# Nanobody design against a Flavobacteriaceae pathogenicity island protein

Target, a pathogenicity island protein from Flavobacteriaceae (possibly one domain of it): MYKITAKDIKQFLFNEDNGFLIKYHTMDGIDLVLLDKLYDILEELKMDWKYKENVPKDILHYLMTVVPGLYHDLELYKDDEETYYIYNELIYNLSIAIEMCLNPDINDPHYNTPLKELGD

Starting nanobody, numbered sequentially along the chain: QVKLEESGGGSVQTGGSLRLTCAASGRTFIVAAMGWFRQAPGKEREFVSGINLLGTKTGYADSVKGRFTISRDNAKNTVDLQMNSLKPEDTAIYYCAAASGVKLTSLISDYAYWGQGTQVTVSS

Here is the predicted structure of the unmutated complex.
């Protein structure tokens, strides 16, 4: 079966036409369809990594770019207060999901909570 | 992943009322702008009403202003369309839709996910 690669994540985030971070940077906002797909990617990685002590450095590199990239350009949306508020919450919740995707403690009471539901 | 399920459709006489409910699941999309569209036989699907997350902005097609009211209950993850003073020309399949973004929009191309639709029939 197909496994997610660093190349897939790079293309998802940075494709010049419809990349998740590219749309955000060019003022198309956080695309909620792409955000949903990002959570699916994170769920698959979390499942693949559940019993592993090491994760691919190249995938981790790209995951670590997401929240800083979103936060850095958040000020570009400041003129729309509702959008700014919503984006701040989405970015915060995504930061929790990425951290939990990498959580080595499989006995954490939240370990099996779907990543989309963390932050409720 | 994201599911939109309409309910509340049915048949009513002219001047009657119906309340449509759209139940949304998938937490990423509870913040989406939400809309109602309708499609009458032989016609294109058209915007009826829309609402942003906080309910601070709502939109209505001219043909339904003053008769229809959109609301959302974020605790229940539902969006309602209260339809009053119904007319035969309101007869259509009504669709709930979730936008790909958080801003209110009347453009059908901005809506990424759709429910199956619920029939509303208004008789003379």
């Amino acid at each position: 079966m197909y496994k997610i690669t660093a190349k897939d994540i790079k293309q998802f985030l940075f494709n010049e036409d419809n990349g998740f971070l590219i749309k955000y940077h060019t003022m198309d906002g956080i695309d909620l369809v792409l955000l949903d797909k990002l959570y699916d990617i994170l769920e698959e990685l979390k499942m693949d990594w559940k019993y592993k002590e090491n994760v691919p450095k190249d995938i981790l590199h790209y995951l670590m770019t997401v929240v800083p990239g979103l936060y850095h350009d958040l000020e570009l949306y400041k003129d729309d207060e509702e959008t700014y508020y919503i984006y701040n919450e989405l970015i915060y919740n995504l930061s929790i999901a990425i951290e939990m995707c990498l959580n080595p403690d499989i006995n954490d009471p939240h370990y099996n909570t779907p990543l989309k539901e963390l932050g409720d | 992943q994201v599911k939109l399920e309409e309910s509340g459709g049915g048949s009513v006489q002219t001047g009657g009322s119906l309340r449509l409910t759209c139940a949304a699941s998938g937490r990423t999309f509870i913040v989406a702008a939400m809309g109602w569209f309708r499609q009458a036989p032989g016609k294109e699907r058209e915007f009826v009403s829309g609402i942003n997350l906080l309910g601070t902005k709502t939109g209505y097609a001219d043909s339904v202003k003053g008769r229809f009211t959109i609301s959302r209950d974020n605790a229940k993850n539902t969006v309602d369309l209260q339809m009053n003073s119904l007319k035969p020309e309101d007869t259509a399949i009504y669709y709930c839709a979730a936008a790909s973004g958080v801003k209110l929009t009347s453009l059908i191309s901005d809506y990424a996910y759709w429910g199956q639709g619920t029939q509303v029939t208004v008789s003379s």

All structures and binding outcomes described here were computed, not measured.

## Step 1: S100V and A112V

The starting nanobody served as the first baseline. In its CDR3, Ser100 formed a backbone-to-backbone hydrogen bond with target Leu32, and Ala112 grazed target Val33. With S100V and A112V, it was predicted to be a worse binder, and the baseline stood.

The variant had no reliable pose. Valine can make the same backbone bond as serine, so branched bulk at either site may have been the difficulty.

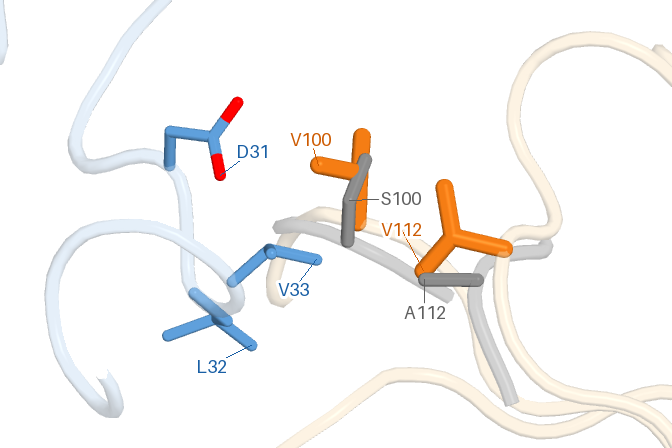
Close-up of S100V and A112V near target Asp31, Leu32 and Val33, with old side chains gray, new ones orange and target residues blue. Each close-up shows one of several predicted models, with close polar atoms joined by dashes; the text goes by what most predictions agree on, which may be fewer bonds.

## Step 2: F29Y and T56E

Phe29 in CDR1 rested against target Leu32 and Val33, while Thr56 in CDR2 hydrogen-bonded to target Glu82. F29Y with T56E seemed to diminish predicted affinity, and neither was kept.

The model could not place this variant with confidence. Glu56 would have faced another carboxylate, and Tyr29 would have brought a hydroxyl to a hydrophobic patch. Either could have been responsible.

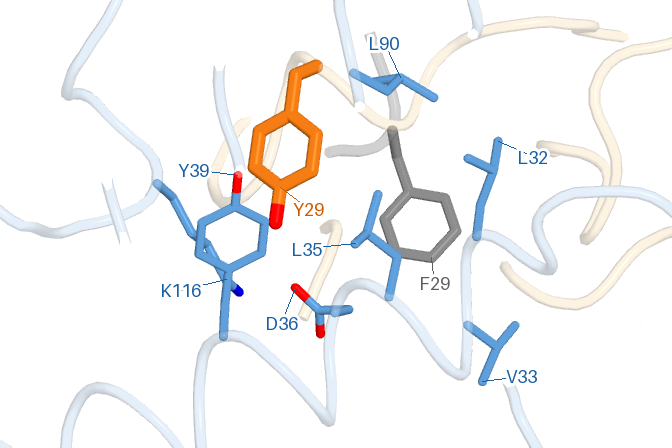
F29Y laid onto the earlier design's pose, with target residues including Leu32, Val33, Leu35 and Asp36.

## Step 3: T28K and L54T

Thr28 in CDR1 lay against target Leu32, Leu35 and Asp36. Leu54 in CDR2 leaned on target Glu82 and bonded to it through the backbone. Once the binder acquired T28K and L54T, the complex was expected to be less stable, so the baseline was unchanged.

Again no dependable pose emerged. A long, charged lysine may have fitted poorly beside the leucines, or threonine may have offered too little packing surface.

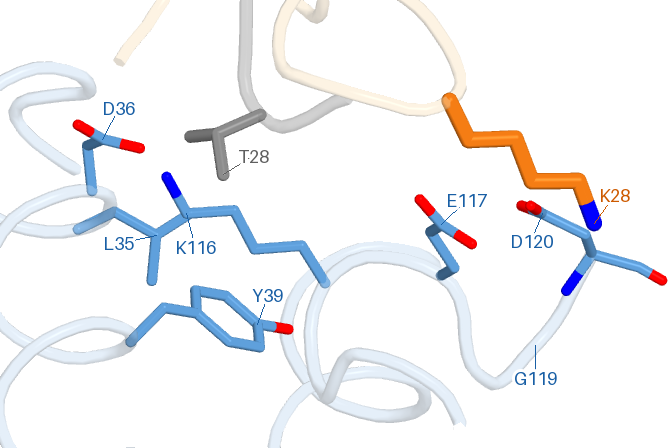
T28K laid onto the earlier design's pose, with target residues including Leu35, Asp36, Tyr39 and Glu117.

## Step 4: M34V and L53K

Met34 in CDR1 had no consistent target contact. Leu53 in CDR2 touched target Ile86 and made a backbone hydrogen bond to target Glu82. Owing to M34V and L53K, the modelled complex strengthened greatly, and this variant became the baseline.

Neither new residue held a steady contact at this stage, so the contacts did not explain the gain. Lysine may have suited the acidic surface, or Val34, at a position that usually faces the nanobody core, may have adjusted the loops.

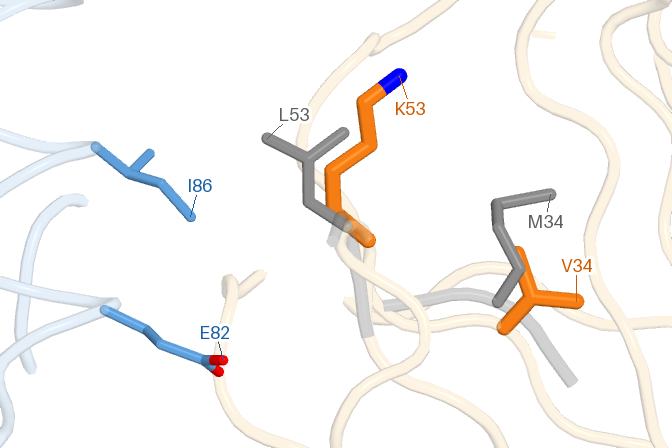
L53K and M34V, shown with target Glu82 and Ile86.

## Step 5: R27W and A112F

Arg27 in CDR1 lay along target Lys116 and Glu117, hydrogen-bonding to the Lys116 backbone. Binder Ala112 only brushed target Val33. R27W with A112F gave what was probably a worse binder in the model, and both were dropped.

Trp27 packed against target Leu35, Asp36, Tyr39 and Lys116, Phe112 met target Val33, and binder Lys103 gained a salt bridge to target Asp80. However, binder Phe29 left target Leu32 and Val33, and binder Thr56 lost its bond to Glu82. The added rings apparently displaced interactions worth more than their own.

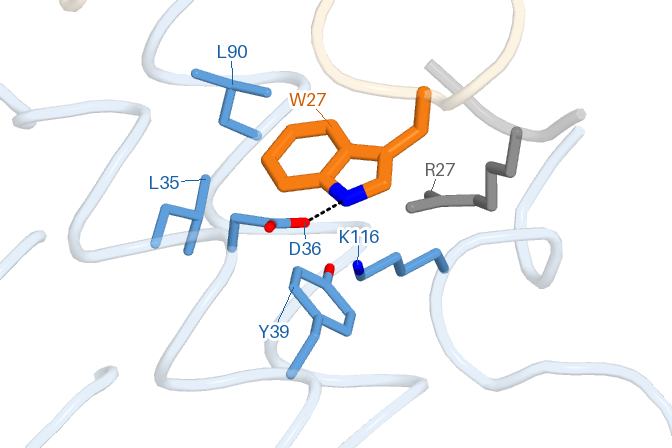
R27W with the old binder laid onto the new pose, near target Leu35, Asp36, Tyr39, Leu90 and Lys116.

## Step 6: L54F and K103N

Binder Leu54 packed only on target Glu82, and Lys103 in CDR3 made glancing contact with target Asp80 and Thr83. L54F with K103N seemed to enhance predicted affinity, and both entered the baseline.

Phe54 extended across target Glu82, Tyr85 and Ile86, while Asn103 hydrogen-bonded to target Thr83. A flat ring plausibly covered this helix face better than leucine, although this step could not divide the credit between the substitutions.

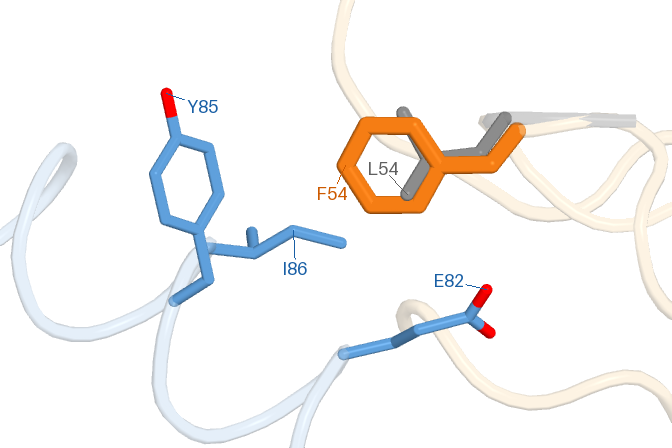
L54F beside target Glu82, Tyr85 and Ile86.

## Step 7: F54R and N103K

F54R replaced the binder's ring on target Glu82, Tyr85 and Ile86, and N103K replaced its hydrogen bond partner for target Thr83. With both, the complex was predicted to be less stable, and the baseline was retained.

Arg54 touched only Glu82, and Lys103 formed a salt bridge with target Asp80. Binder Asn52 picked up packing on Glu82 as Thr56 lost it. Matching the target's charge evidently did not repay the lost ring contacts and hydrogen bond.

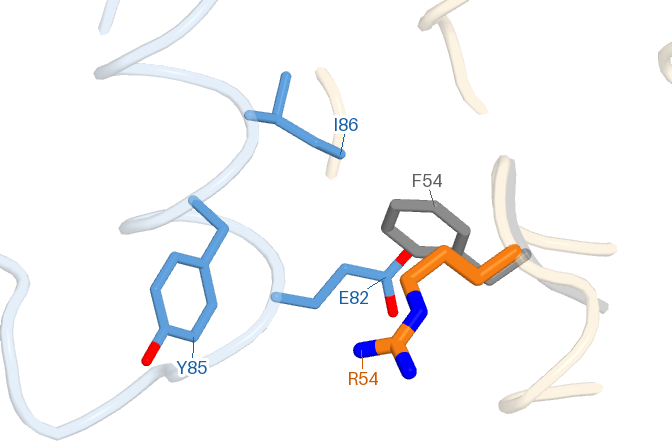
F54R beside target Glu82, Tyr85 and Ile86.

## Step 8: A32G and G101T

Ala32 in CDR1 sat at the edge of target Leu32, and Gly101 in CDR3 skimmed target Ile30 and Leu32. Owing to A32G and G101T, the modelled complex weakened, and the pair was set aside.

Both new residues still only grazed Leu32. Binder Phe54 gained a backbone bond to target Glu82, while Thr56 stopped packing there. These shifts explained little, but adding a glycine to one loop and removing one from another may have altered their preferred shapes.

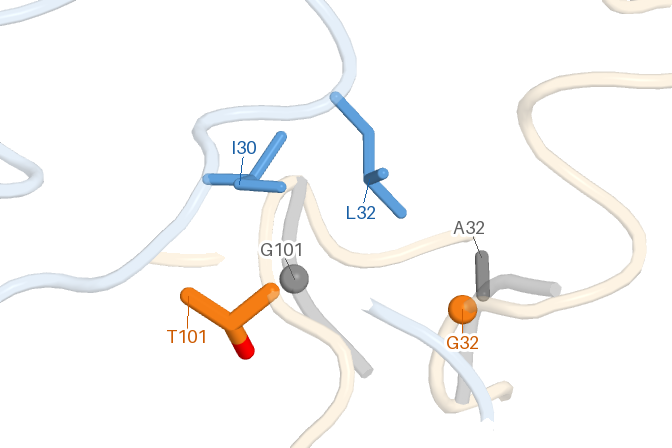
G101T and A32G near target Ile30 and Leu32.

## Step 9: K57R and G101W

Lys57 in CDR2 lightly touched target Asp80 and Glu82, and binder Gly101 lay just within reach of target Ile30 and Leu32. K57R with G101W was predicted to make a much worse binder and was not carried forward.

No trustworthy pose was found. Because K57R preserved the charge, the likelier cause was tryptophan crowding a site that had held no side chain, though it was not tested alone.

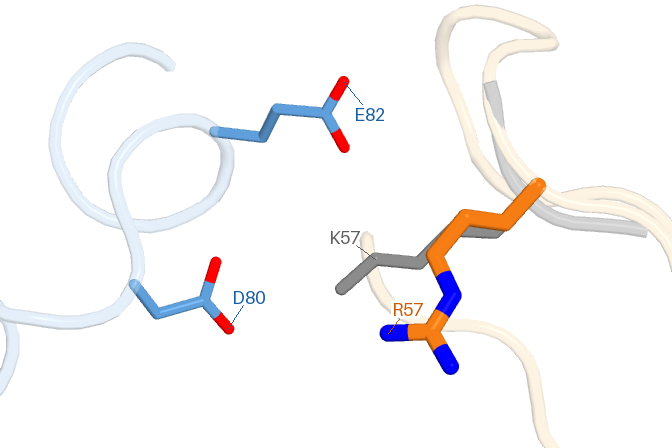
K57R laid onto the earlier design's pose, near target Asp80 and Glu82.

## Step 10: A33V

Binder Ala33 in CDR1 had no lasting contact with the target. A33V seemed to enhance computed affinity and joined the baseline.

The new valine also stayed clear of the target, but the contacts around it changed. Binder Arg27 gained a salt bridge and a backbone hydrogen bond with target Asp36, and binder Gln1 also bonded to Asp36. Binder Val31 left target Leu32 and Ile86, and Thr56 lost packing on target Glu82. The valine probably acted indirectly, repositioning CDR1 toward the acidic helix.

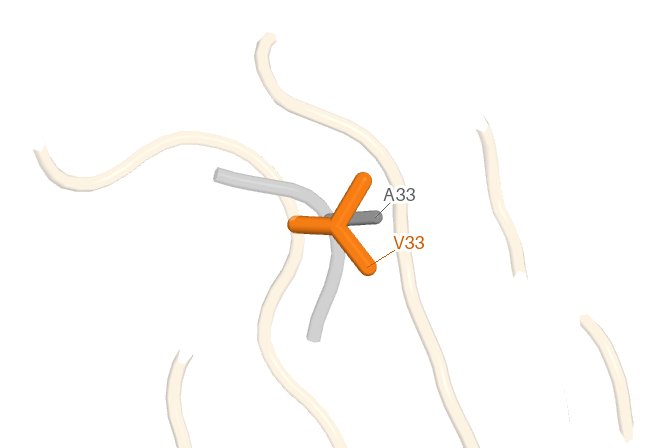
A33V, with no target residue close enough to be drawn.

## Step 11: S100N and Y113I

Binder Ser100 held its backbone bond to target Leu32. Tyr113 in CDR3 packed on target Val33 and Asp36 and hydrogen-bonded to the latter. With S100N and Y113I, the complex was expected to be far less stable, so the baseline stayed.

Asn100 kept the backbone bond and added contact with target Asp31, but Ile113 lost steady hold of the target. Binder Gln1 released Asp36, and Arg27 came near the like charge of target Lys116. Despite some new CDR1 packing, loss of the tyrosine was the likeliest cause.

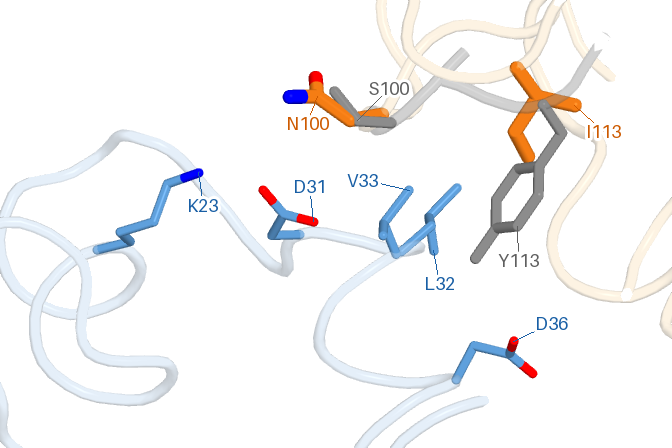
S100N and Y113I with target Lys23, Asp31, Leu32, Val33 and Asp36.

## Step 12: F54Y

Binder Phe54 now covered target Glu82, Tyr85, Ile86 and Gly119. Owing to F54Y, the predicted complex weakened, and phenylalanine was kept.

Tyr54 preserved the helix contacts but lost Gly119. Its hydroxyl gained no hydrogen bond to the target, and may have cost desolvation energy or nudged the ring away from the loop.

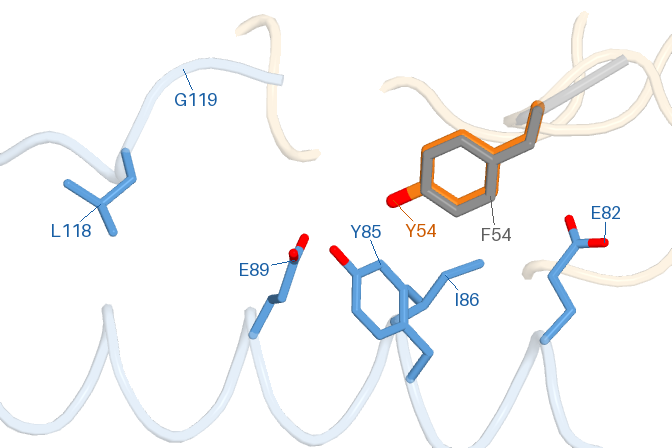
F54Y among target Glu82, Tyr85, Ile86, Glu89, Leu118 and Gly119.

## Step 13: A32F

Binder Ala32 made only marginal contact with target Leu32. A32F yielded what the model rated a much worse binder, leaving the baseline in place.

The variant lacked a credible pose. Although the nearby target surface was hydrophobic, there was probably no room for a ring.

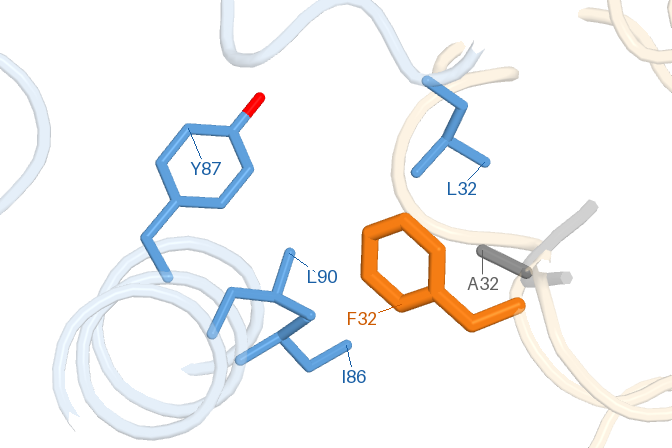
A32F with target Leu32, Ile86, Tyr87 and Leu90.

## Step 14: R27K and F29Y

Binder Arg27 formed salt bridges with target Asp36 and Asp40, bonded to the Asp36 backbone and lay against Tyr39. Binder Phe29 now packed on target Tyr39, Leu115 and Glu117. R27K with F29Y seemed to diminish predicted affinity sharply, and both were discarded.

The nanobody adopted a different pose, with Lys27 paired to target Asp80 and Tyr29 against target Asp28, Gly29, Thr83 and Tyr87. Lysine lacks arginine's broad, flat bonding group, and F29Y had also been part of the setback in step 2. Either conservative change could have undone the arrangement.

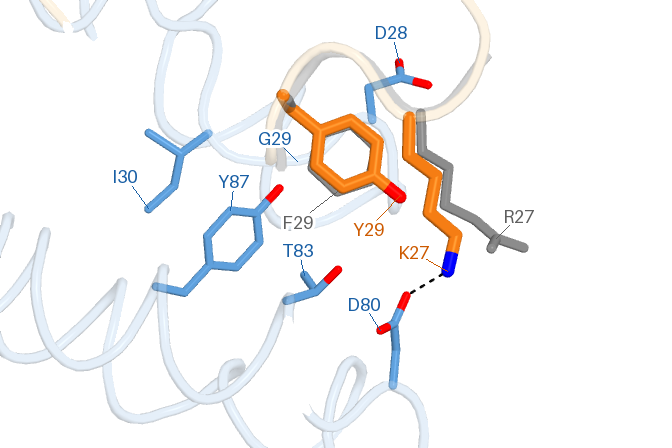
F29Y and R27K with the old binder laid onto the new pose, near target residues including Asp28, Asp80, Thr83 and Tyr87.

## Step 15: R27N and G101I

Binder Arg27 bridged target Asp36 and Asp40, while binder Gly101 grazed target Leu32. Once the binder acquired R27N and G101I, the complex was predicted to be much less stable, and the baseline held.

Asn27 hydrogen-bonded to Asp36 and touched target Lys116 but could form no salt bridges, and Ile101 added no real packing. Binder Thr56 lost its bond to target Glu82. New contacts from binder Ile30 to target Leu32, and from binder Asn103 to target Asp80 and Thr83, apparently could not compensate.

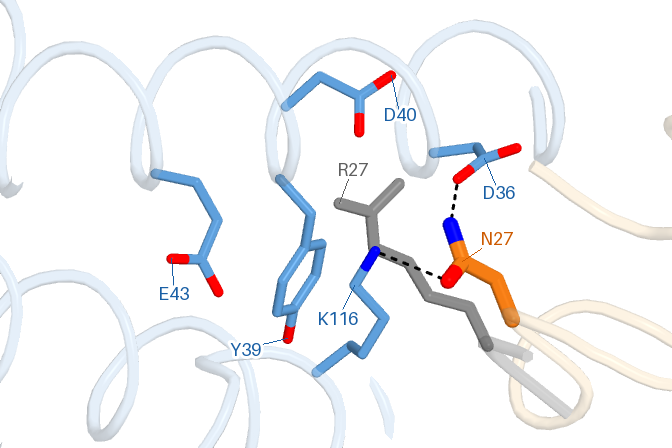
R27N with target Asp36, Tyr39, Asp40, Glu43 and Lys116.

## Step 16: Y113R

Binder Tyr113 lay over target Val33 and Asp36, with a hydrogen bond to Asp36. Owing to Y113R, the modelled complex weakened greatly, so tyrosine remained.

Arg113 formed a salt bridge with Asp36, bonded to the backbone of target Leu32 and touched Val33. Yet the pose shifted, and binder Gln1 lost Asp36, as in step 11. Tyrosine's rigid shape seemed to matter more here than a complementary charge.

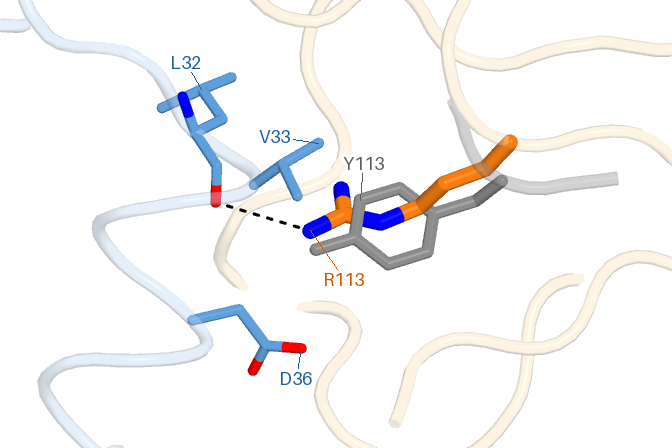
Y113R with target Leu32, Val33 and Asp36.

## Step 17: T56H

Binder Thr56 hydrogen-bonded to target Glu82. T56H was predicted to give a worse binder and was not adopted.

His56 scarcely reached Glu82. The short threonine probably placed its hydroxyl at a distance and angle that the larger ring could not match.

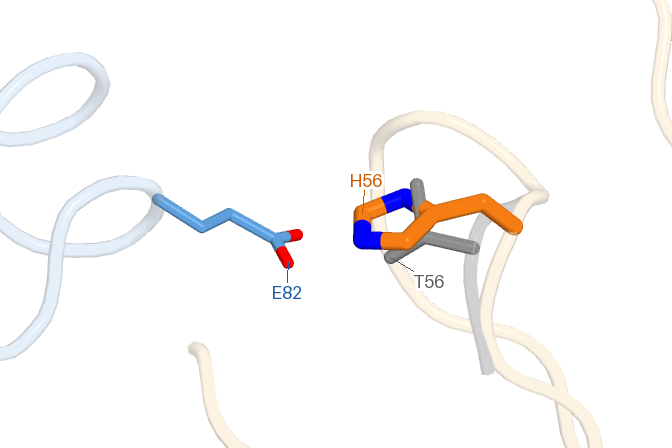
T56H beside target Glu82.

## The final design

The best design came from step 10 and carried A33V, M34V, L53K, L54F and K103N. It was predicted to bind far better than the start, with a confidently modelled interface.

Final sequence: QVKLEESGGGSVQTGGSLRLTCAASGRTFIVAVVGWFRQAPGKEREFVSGINKFGTKTGYADSVKGRFTISRDNAKNTVDLQMNSLKPEDTAIYYCAAASGVNLTSLISDYAYWGQGTQVTVSS

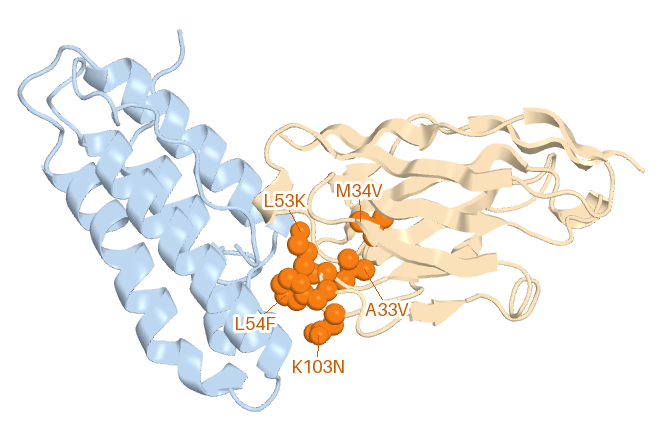
The whole final complex, with the target pale blue, the binder pale orange and side chains that differ from the start as orange spheres.

## What this target wants from a binder

On the target helix carrying Asp36, Tyr39 and Asp40, the predictions favored binder Arg27 for the salt bridges and Tyr113 for packing and hydrogen bonding at Asp36. Binder Phe29 linked Tyr39 to the target loop at Leu115 and Glu117, supported by Thr28 on Glu117 and Ile30 on Leu35 and Asp36. The backbone of binder Ser100 secured target Leu32.

On the helix running from target Glu82 to Tyr87, they favored small, neutral hydrogen bond donors (binder Asn52 and Thr56) at Glu82, an unsubstituted ring at binder position 54, and compact Val102 against target Thr83, Ile86 and Tyr87. Binder Lys53 ultimately packed on target Ile86 and Leu118. Neither Lys53 nor Asn103 was tested alone, and Asn103's bond to Thr83 did not persist. Valine was favored at binder position 33, probably for shaping CDR1.

The predictions argued against bulk at binder position 32 and, on evidence from paired substitutions only, against replacing Gly101 or Ala112. They also disfavored trading the binder's aromatic residues at 54 and 113 for arginine, however acidic the neighboring surface.